# Designing a minibinder against a nucleotidyltransferase domain

The target was a nucleotidyltransferase domain-containing protein from Actinomycetota, and the sequence used may cover only one domain of it.

Target sequence: MRPAAVLERRRAERAGLLASARAFVARLPDALGLRAVAVFGSVARGDFNVWSDVDVLIVAEGLSDDYWSRLAALGDVPSGIEPVVWTSSEWSRQRARGNPIALEAERHGVWLVGSPEQLAV

Its site combined aromatic side chains (Phe40, Trp51, Tyr67, Trp68, Trp86) with acidic ones (Asp53, Asp55, Asp65, Asp66, Glu82). A helix bearing Glu90, Arg93, Gln94 and Arg97 lay alongside.

Starting binder, 70 residues: MTAAERLAARIEFAIETALTERDRASYEELLRLHERDIRAARSPQEVARVVRRYEQRLSQIQFPVEARHQ

The two are predicted to dock like this:
Amino acid sequence: MRPAAVLERRRAERAGLLASARAFVARLPDALGLRAVAVFGSVARGDFNVWSDVDVLIVAEGLSDDYWSRLAALGDVPSGIEPVVWTSSEWSRQRARGNPIALEAERHGVWLVGSPEQLAV
Amino acid sequence: MTAAERLAARIEFAIETALTERDRASYEELLRLHERDIRAARSPQEVARVVRRYEQRLSQIQFPVEARHQ
């Protein structure tokens, strides 16, 4: 396969993965109080492989402080999508602590809803 | 030890050291699902994917727990 064709296929694969994340986000319940969404990790960086999940950071206000209840509130999560679900205050704390997910999302994230600037205090 | 066994040991430690029954129950559910998904994995690549998922999920439980008990 020619180098230009490999790059084009990689771009198309990434675009498809991003489209699946957008479709998932479009179906998220209004009750979440959604503030922001970013694709992060290998899909956002472009170094994904066939075994990679699409990592999706969801920042929302209507979240339980119980992880399992919070996860259930997302509804159906498609196979291959791996959500990370934080409140705005959790985002702020994790960013201040240098959490790798927050740093990755801020530096390399594909923001589908909102932006890191909108979440800044 | 394998990556899956190391992660299971980390979750077991979180269960053993949990300060509340609610926190313990959250880690117990995580361990149960991790072990289920490891048993269902059909290749080393699937095992690695399961481990990566559950490492990330474990941290999501631990961060609020730490904030509540600081």
């Amino acid at each position: 396969m020619r180098p230009a064709a490999v790059l084009e296929r990689r771009r198309a694969e990434r675009a498809g993965l991003l489209a699946s994340a957008r479709a998932f986000v479009a179906r998220l319940p209004d009750a979440l109080g959604l503030r922001a969404v970013a694709v992060f990790g290998s899909v956002a960086r472009g170094d994904f492989n066939v075994w990679s999940d699409v990592d999706v950071l969801i920042v929302a206000e209507g979240l339980s402080d119980d992880y399992w209840s919070r996860l259930a509130a997302l509804g159906d999560v498609p196979s291959g999508i791996e959500p990370v679900v934080w409140t705005s205050s959790e985002w702020s704390r994790q960013r201040a602590r240098g959490n790798p997910i927050a740093l990755e999302a801020e530096r390399h994230g594909v923001w589908l809803v909102g932006s890191p600037e909108q979440l800044a205090v | 030890m394998t990556a899956a066994e190391r992660l299971a040991a980390r979750i077991e430690f979180a269960i053993e050291t949990a300060l509340t029954e609610r926190d313990r129950a959250s880690y117990e559910e995580l361990l149960r699902l991790h072990e289920r998904d490891i048993r269902a994995a059909r290749s080393p690549q699937e095992v690695a994917r399961v481990v990566r998922r559950y490492e990330q999920r474990l941290s999501q439980i631990q961060f609020p727990v730490e904030a509540r008990h600081q």

The binder's second helix met target Asp65 and Trp68, while its third ran from target Trp51 past Tyr67 to Arg97. All structures and effects on binding came from computational prediction, not measurement. Each step made substitutions in the running best, initially the starting binder, and was compared with it.

## Step 1: I61F

On a quick computational pass, I61F seemed to hurt binding badly. The phenylalanine lay against target Tyr67, as the isoleucine had. Some new contacts formed, but binder Arg57 left Tyr67, and binder Arg22 and Ser26 lost hydrogen bonds to target Asp65 and Trp68. The larger ring may have crowded its neighbours.

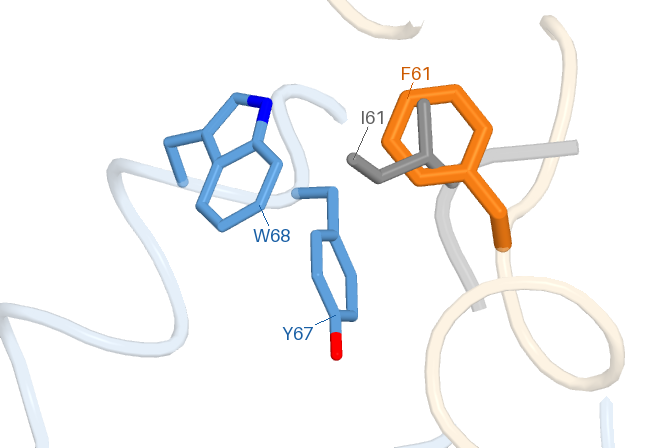
I61F beside target Tyr67 and Trp68, with the old side chain gray, the new one orange and target residues blue. The close-ups each come from a single predicted structure, whose polar contacts are dashed; a bond that most other predictions lack is treated as absent in the text.

## Step 2: R53F, Q56I and R57M

With R53F, Q56I and R57M, predicted binding worsened sharply. No reliable pose emerged. Binder Arg53 and Arg57 had formed salt bridges with target Asp53 and Glu82, and binder Gln56 had touched target Val84 and Ile101. Hydrophobic residues probably suited this acidic patch poorly, though no single substitution could be blamed.

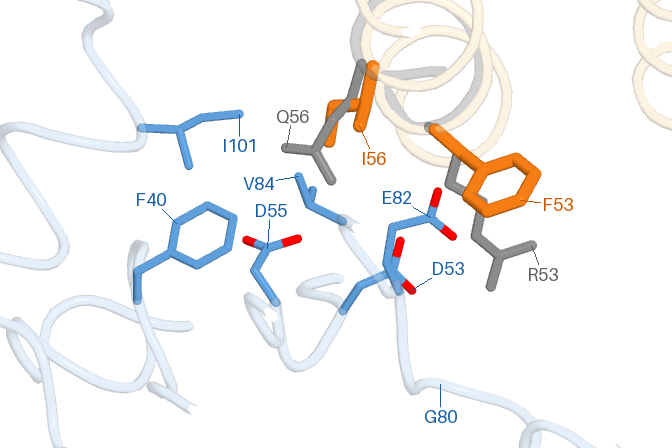
R53F and Q56I laid onto the earlier pose, near target Phe40, Asp53, Glu82 and Val84.

## Step 3: L30Q, I61L and E66F

Given L30Q, I61L and E66F, the variant was expected to bind far less well than the running best. Its placement became uncertain. Binder Leu30 had rested on target Trp68 and Ile61 on target Tyr67, while binder Glu66 had paired with target Arg97. The changes added polarity, altered branching and removed a charge, and their effects could not be separated.

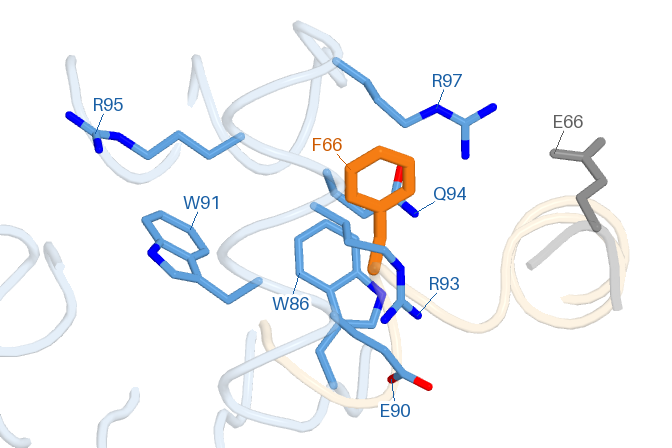
E66F laid onto the earlier pose, near target Glu90, Arg93, Gln94 and Arg97.

## Step 4: R52K

For the binder carrying R52K, predicted association was strongly disfavored relative to the running best. The binder adopted a different pose, although the charge was preserved. Neither arginine nor lysine held a steady target contact here, so the contacts did not explain the result.

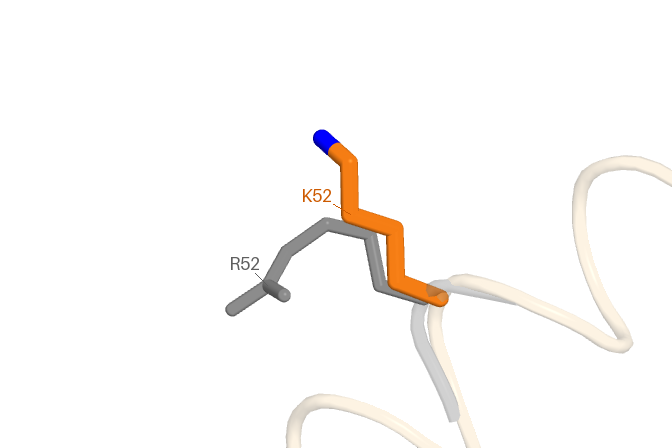
R52K with the old binder laid onto the new pose and no target residue close enough to draw.

## Step 5: Q45I, R53N and A67E

Q45I, R53N and A67E seemed to hurt modelled binding greatly. The complex had no dependable pose. Binder Gln45 had leaned on target Trp51, and binder Ala67 had only grazed target Arg93. A short, neutral asparagine could not replace binder Arg53's salt bridge to target Asp53, one possible cause among the three changes.

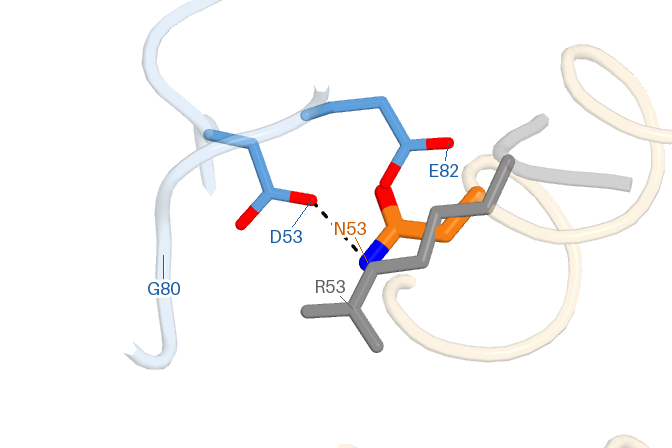
R53N near target Asp53, Gly80 and Glu82.

## Step 6: R53I

With R53I alone, predicted binding worsened severely. The binder could not be placed with confidence. This isolated binder Arg53, which had lain against target Asp53 and Glu82 and paired with the former. Those carboxylates apparently needed a long, positive partner, consistent with the phenylalanine and asparagine variants.

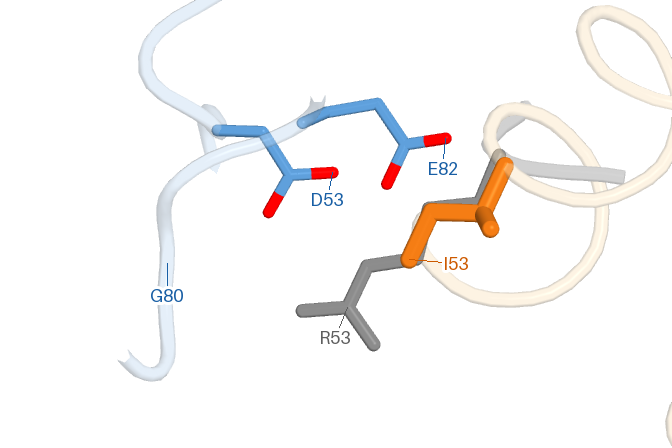
R53I laid onto the earlier pose, near target Asp53, Gly80 and Glu82.

## Step 7: Q60E

Given Q60E, the variant was expected to fall far short of the running best in binding. Binder Gln60 had contacted target Tyr67 and Val84 and hydrogen-bonded to the backbone of Pro83 and Val85. Glutamate made no steady contact, and the pose changed. It has glutamine's shape but lacks its hydrogen-bond donor, and its charge was probably unwelcome in this largely nonpolar spot.

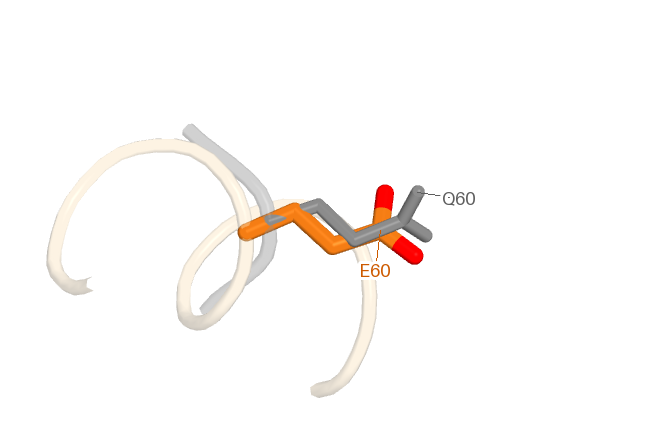
Q60E with the old binder laid onto the new pose and no target residue within drawing range.

## Step 8: R22L, E29D and L30I

With R22L, E29D and L30I, computed association was heavily disfavored. No trustworthy pose was found. Leucine could not reproduce binder Arg22's salt bridge and backbone hydrogen bond with target Asp65. The other substitutions shortened or reshaped side chains that had covered target Trp68, so either contact area could have been responsible.

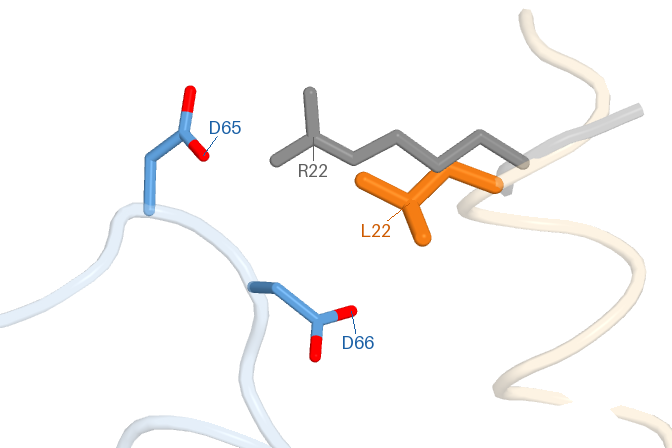
R22L laid onto the earlier pose, near target Asp65 and Asp66.

## Step 9: L30Y

L30Y appeared very harmful to predicted binding. The model settled on no convincing pose. Binder Leu30 had sat against target Trp68, where tyrosine may have been too bulky. Together with the glutamine and isoleucine variants, this suggested a need for leucine's particular shape, although only tyrosine was tested alone.

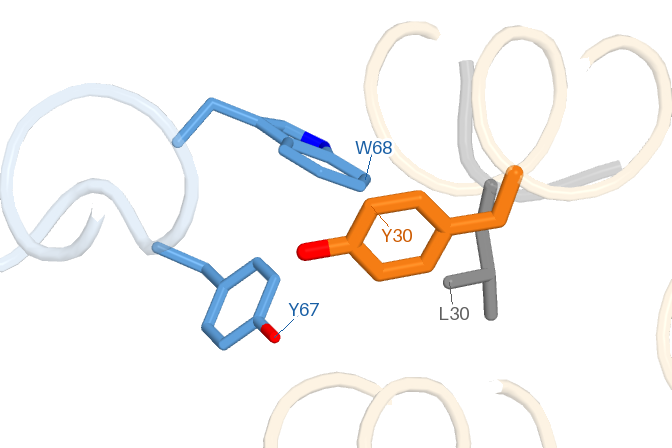
L30Y laid onto the earlier pose, beside target Tyr67 and Trp68.

## Step 10: R49L

Under R49L, modelled binding worsened greatly. The pose was again uncertain. Binder Arg49 had spanned target Trp51 and Asp53. Arginine can lie along an indole ring while offering positive charge to a nearby acid, and leucine presumably supplied only the nonpolar part.

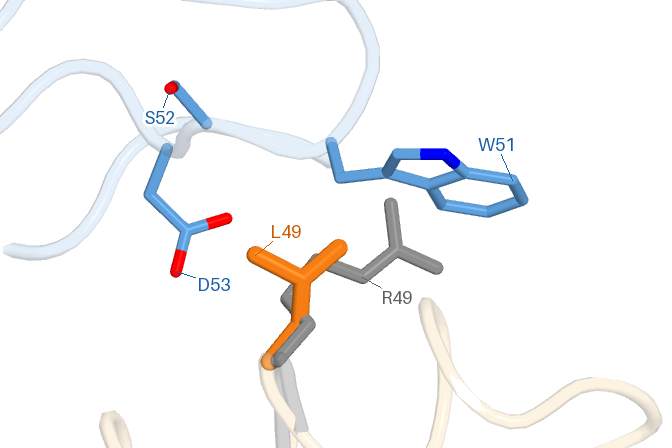
R49L laid onto the earlier pose, near target Trp51, Ser52 and Asp53.

## Step 11: E29Q, L33R and A67Q

Given E29Q, L33R and A67Q, the variant was expected to trail the running best by a wide margin. Binder residues 29 and 33 still touched target Trp68, and residue 67 now brushed target Glu90 instead of Arg93. However, the pose shifted, costing binder Arg22 and Gln60 a hydrogen bond each and Arg53 its packing on target Asp53. Replacing a leucine with a charged residue may have contributed, but that change was not isolated.

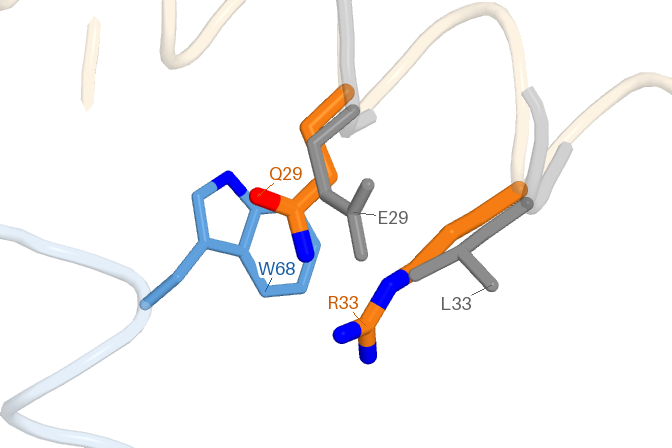
L33R and E29Q beside target Trp68.

## Step 12: E29M

For the binder carrying E29M, predicted association was favored over the running best. Methionine contacted target Trp68 as glutamate had, although binder Arg49 no longer lay against target Asp53. A flexible, uncharged chain plausibly suited the indole better than a carboxylate did. E29M was carried forward.

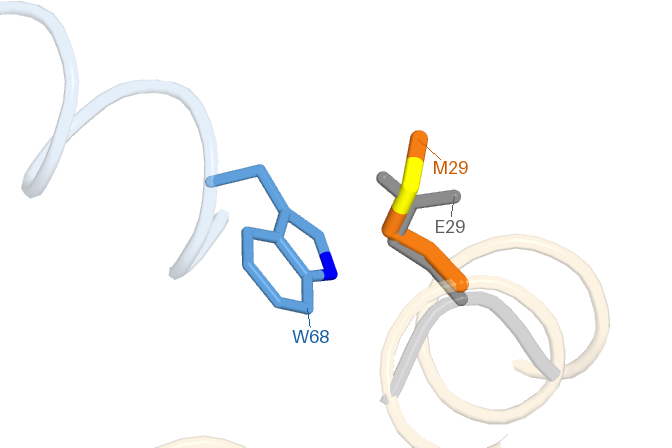
E29M beside target Trp68.

## Step 13: S26Q, R53I and F63Q

S26Q, R53I and F63Q seemed to weaken computed binding drastically. In a different pose, binder residue 26 lost its hydrogen bonds to target Asp66 and Trp68, and residue 53 left the acidic patch. Binder residue 63 moved from target Glu90, Arg93 and Gln94 to Trp68. R53I was the likeliest cause, given its earlier effect alone.

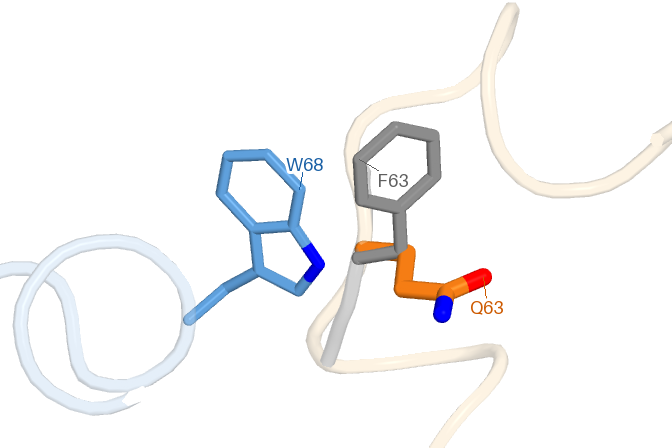
F63Q near target Trp68, with the old binder laid onto the new pose.

## Step 14: S26Q, Q56M and P64L

With S26Q, Q56M and P64L, predicted binding improved. Binder Gln26 gave up serine's hydrogen bond to target Asp66 but kept the backbone bond to Trp68, packed against both, and bonded to the Tyr67 backbone. Binder Met56 reached target Phe40 in place of Val84 and Ile101. Binder Leu64 settled on target Tyr67 and Arg70, where proline had made only glancing contacts.

Elsewhere, binder Arg68 met target Asp65, and binder Gln60 lost both its hydrogen bonds to the target backbone. Better coverage of aromatic rings may have outweighed that loss, though no substitution could be credited alone. All three were carried forward.

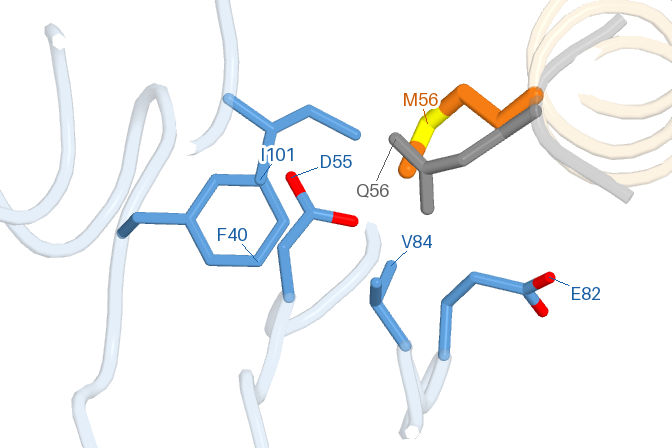
Q56M among target Phe40, Asp55, Glu82, Val84 and Ile101.

## Step 15: F63Q

Given F63Q, the variant was expected to bind about as well as the running best. Phenylalanine had lain across target Glu90, Arg93 and Gln94, whereas glutamine kept Gln94 and hydrogen-bonded to Trp86. A polar bond apparently compensated for lost packing. The substitution was not kept.

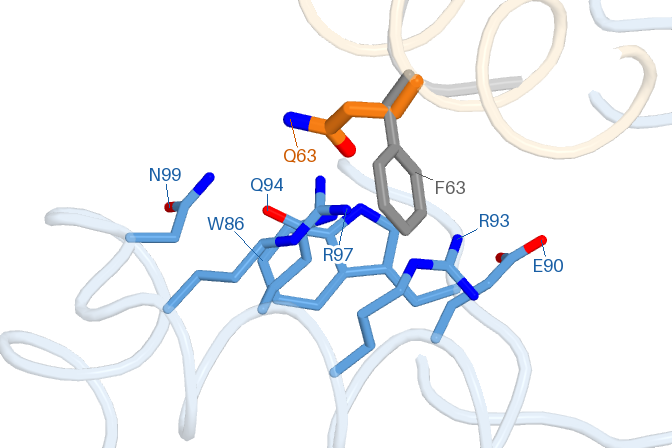
F63Q near target Trp86, Glu90, Arg93 and Gln94.

## Step 16: M29R

With M29R, predicted association was on par with the running best. Arginine lay on target Trp68, just as methionine had. The position therefore seemed to want a long side chain without negative charge, rather than a strictly hydrophobic one. Met29 stayed.

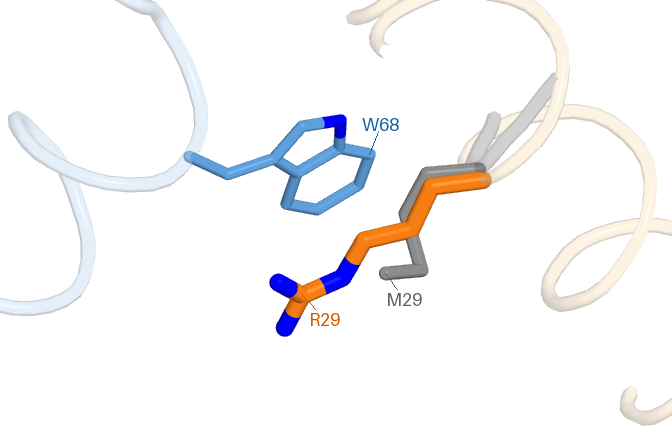
M29R beside target Trp68.

## Step 17: L64V

L64V seemed roughly neutral for modelled binding. The shorter valine touched target Asp65 and Asp66 instead of Tyr67 and Arg70, and binder Phe63 gained contact with target Trp86. Leucine's particular contacts thus appeared replaceable, but the running best was unchanged.

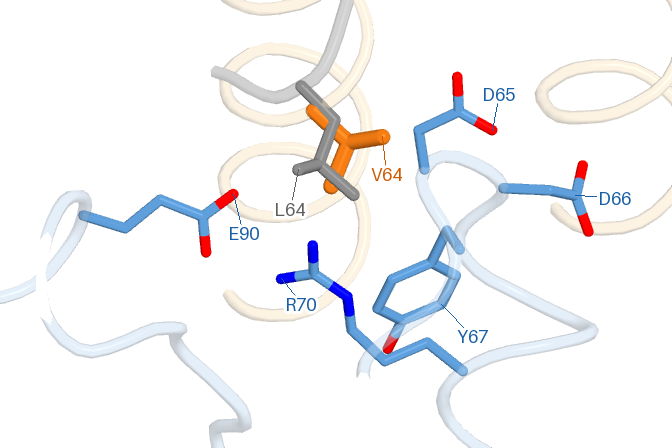
L64V among target Asp65, Asp66, Tyr67 and Arg70.

## Step 18: S43V, E66W and Q70Y

With S43V, E66W and Q70Y, predicted binding held about level. Binder Val43 rested on target Trp51, which serine had only skimmed. Binder Trp66 exchanged the salt bridge with target Arg97 for packing on Arg93 and Arg97, plausible partners for an aromatic ring. Binder Tyr70 made no steady contact, and binder Arg68 came away from target Asp65. Gains and losses may have cancelled, and none of the three was kept.

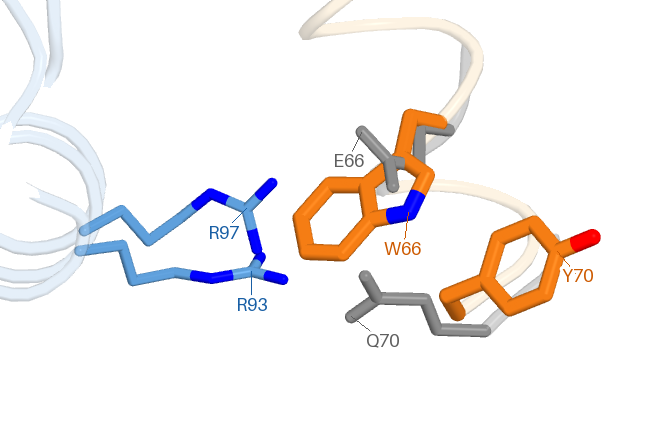
E66W and Q70Y with target Arg93 and Arg97.

## Step 19: M56L, R57Q and F63Y

Given M56L, R57Q and F63Y, the variant was expected to roughly equal the running best in binding. Binder Leu56 touched target Glu82 instead of Phe40. Binder Gln57 lacked the Glu82 salt bridge but contacted target Tyr67 and Trp68, while binder Tyr63 hydrogen-bonded to target Arg93. That salt bridge seemed dispensable, at least in this combination. The running best stood.

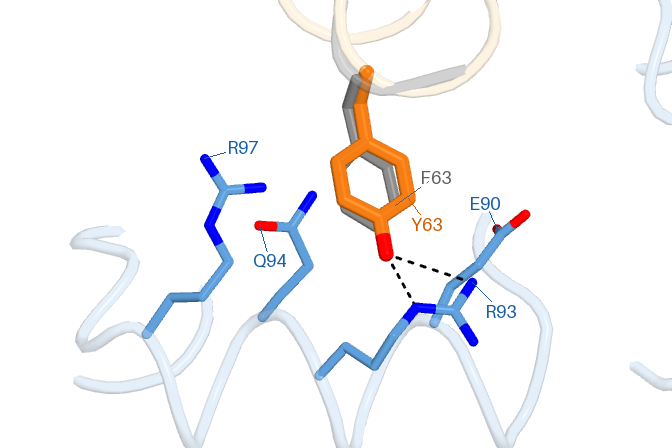
F63Y near target Glu90, Arg93, Gln94 and Arg97.

## What the target wants from a binder

The best design overall carried S26Q, E29M, Q56M and P64L. It was predicted to bind far better than the starting binder, with a confidently modelled interface.

Final sequence: MTAAERLAARIEFAIETALTERDRAQYEMLLRLHERDIRAARSPQEVARVVRRYEMRLSQIQFLVEARHQ

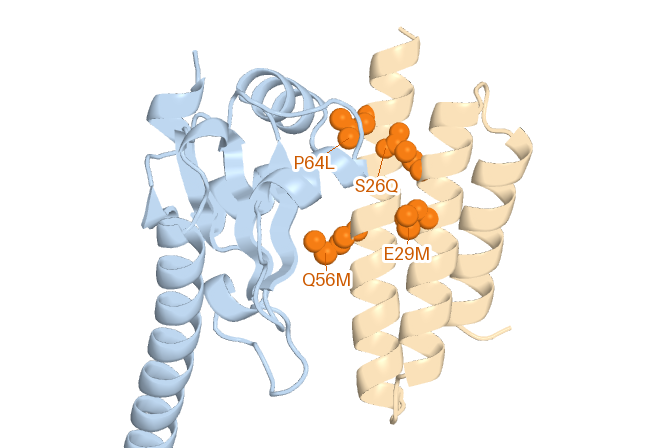
The whole final complex, with the target pale blue, the binder pale orange and side chains that differ from the start as orange spheres.

The predictions favored arginines facing the target's acidic patch. Binder Arg49 and Arg53 paired with target Asp53, and in the final model binder Arg52 paired with target Asp55. Around target Trp68, they favored leucine at binder position 30 and methionine or arginine at 29, with Gln26 and Leu33 completing the cover and Arg22 holding nearby Asp65. Target Tyr67 was suited by a neutral glutamine at binder position 60 and a compact isoleucine at 61.

Binder positions 56, 57, 63, 64 and 66 appeared more permissive, although several of their alternatives were tested only in combination. The predictions argued against aliphatic replacements for Arg49 or Arg53, lysine at 52, negative charge at 29 or 60, and bulky aromatic rings at 30 or 61.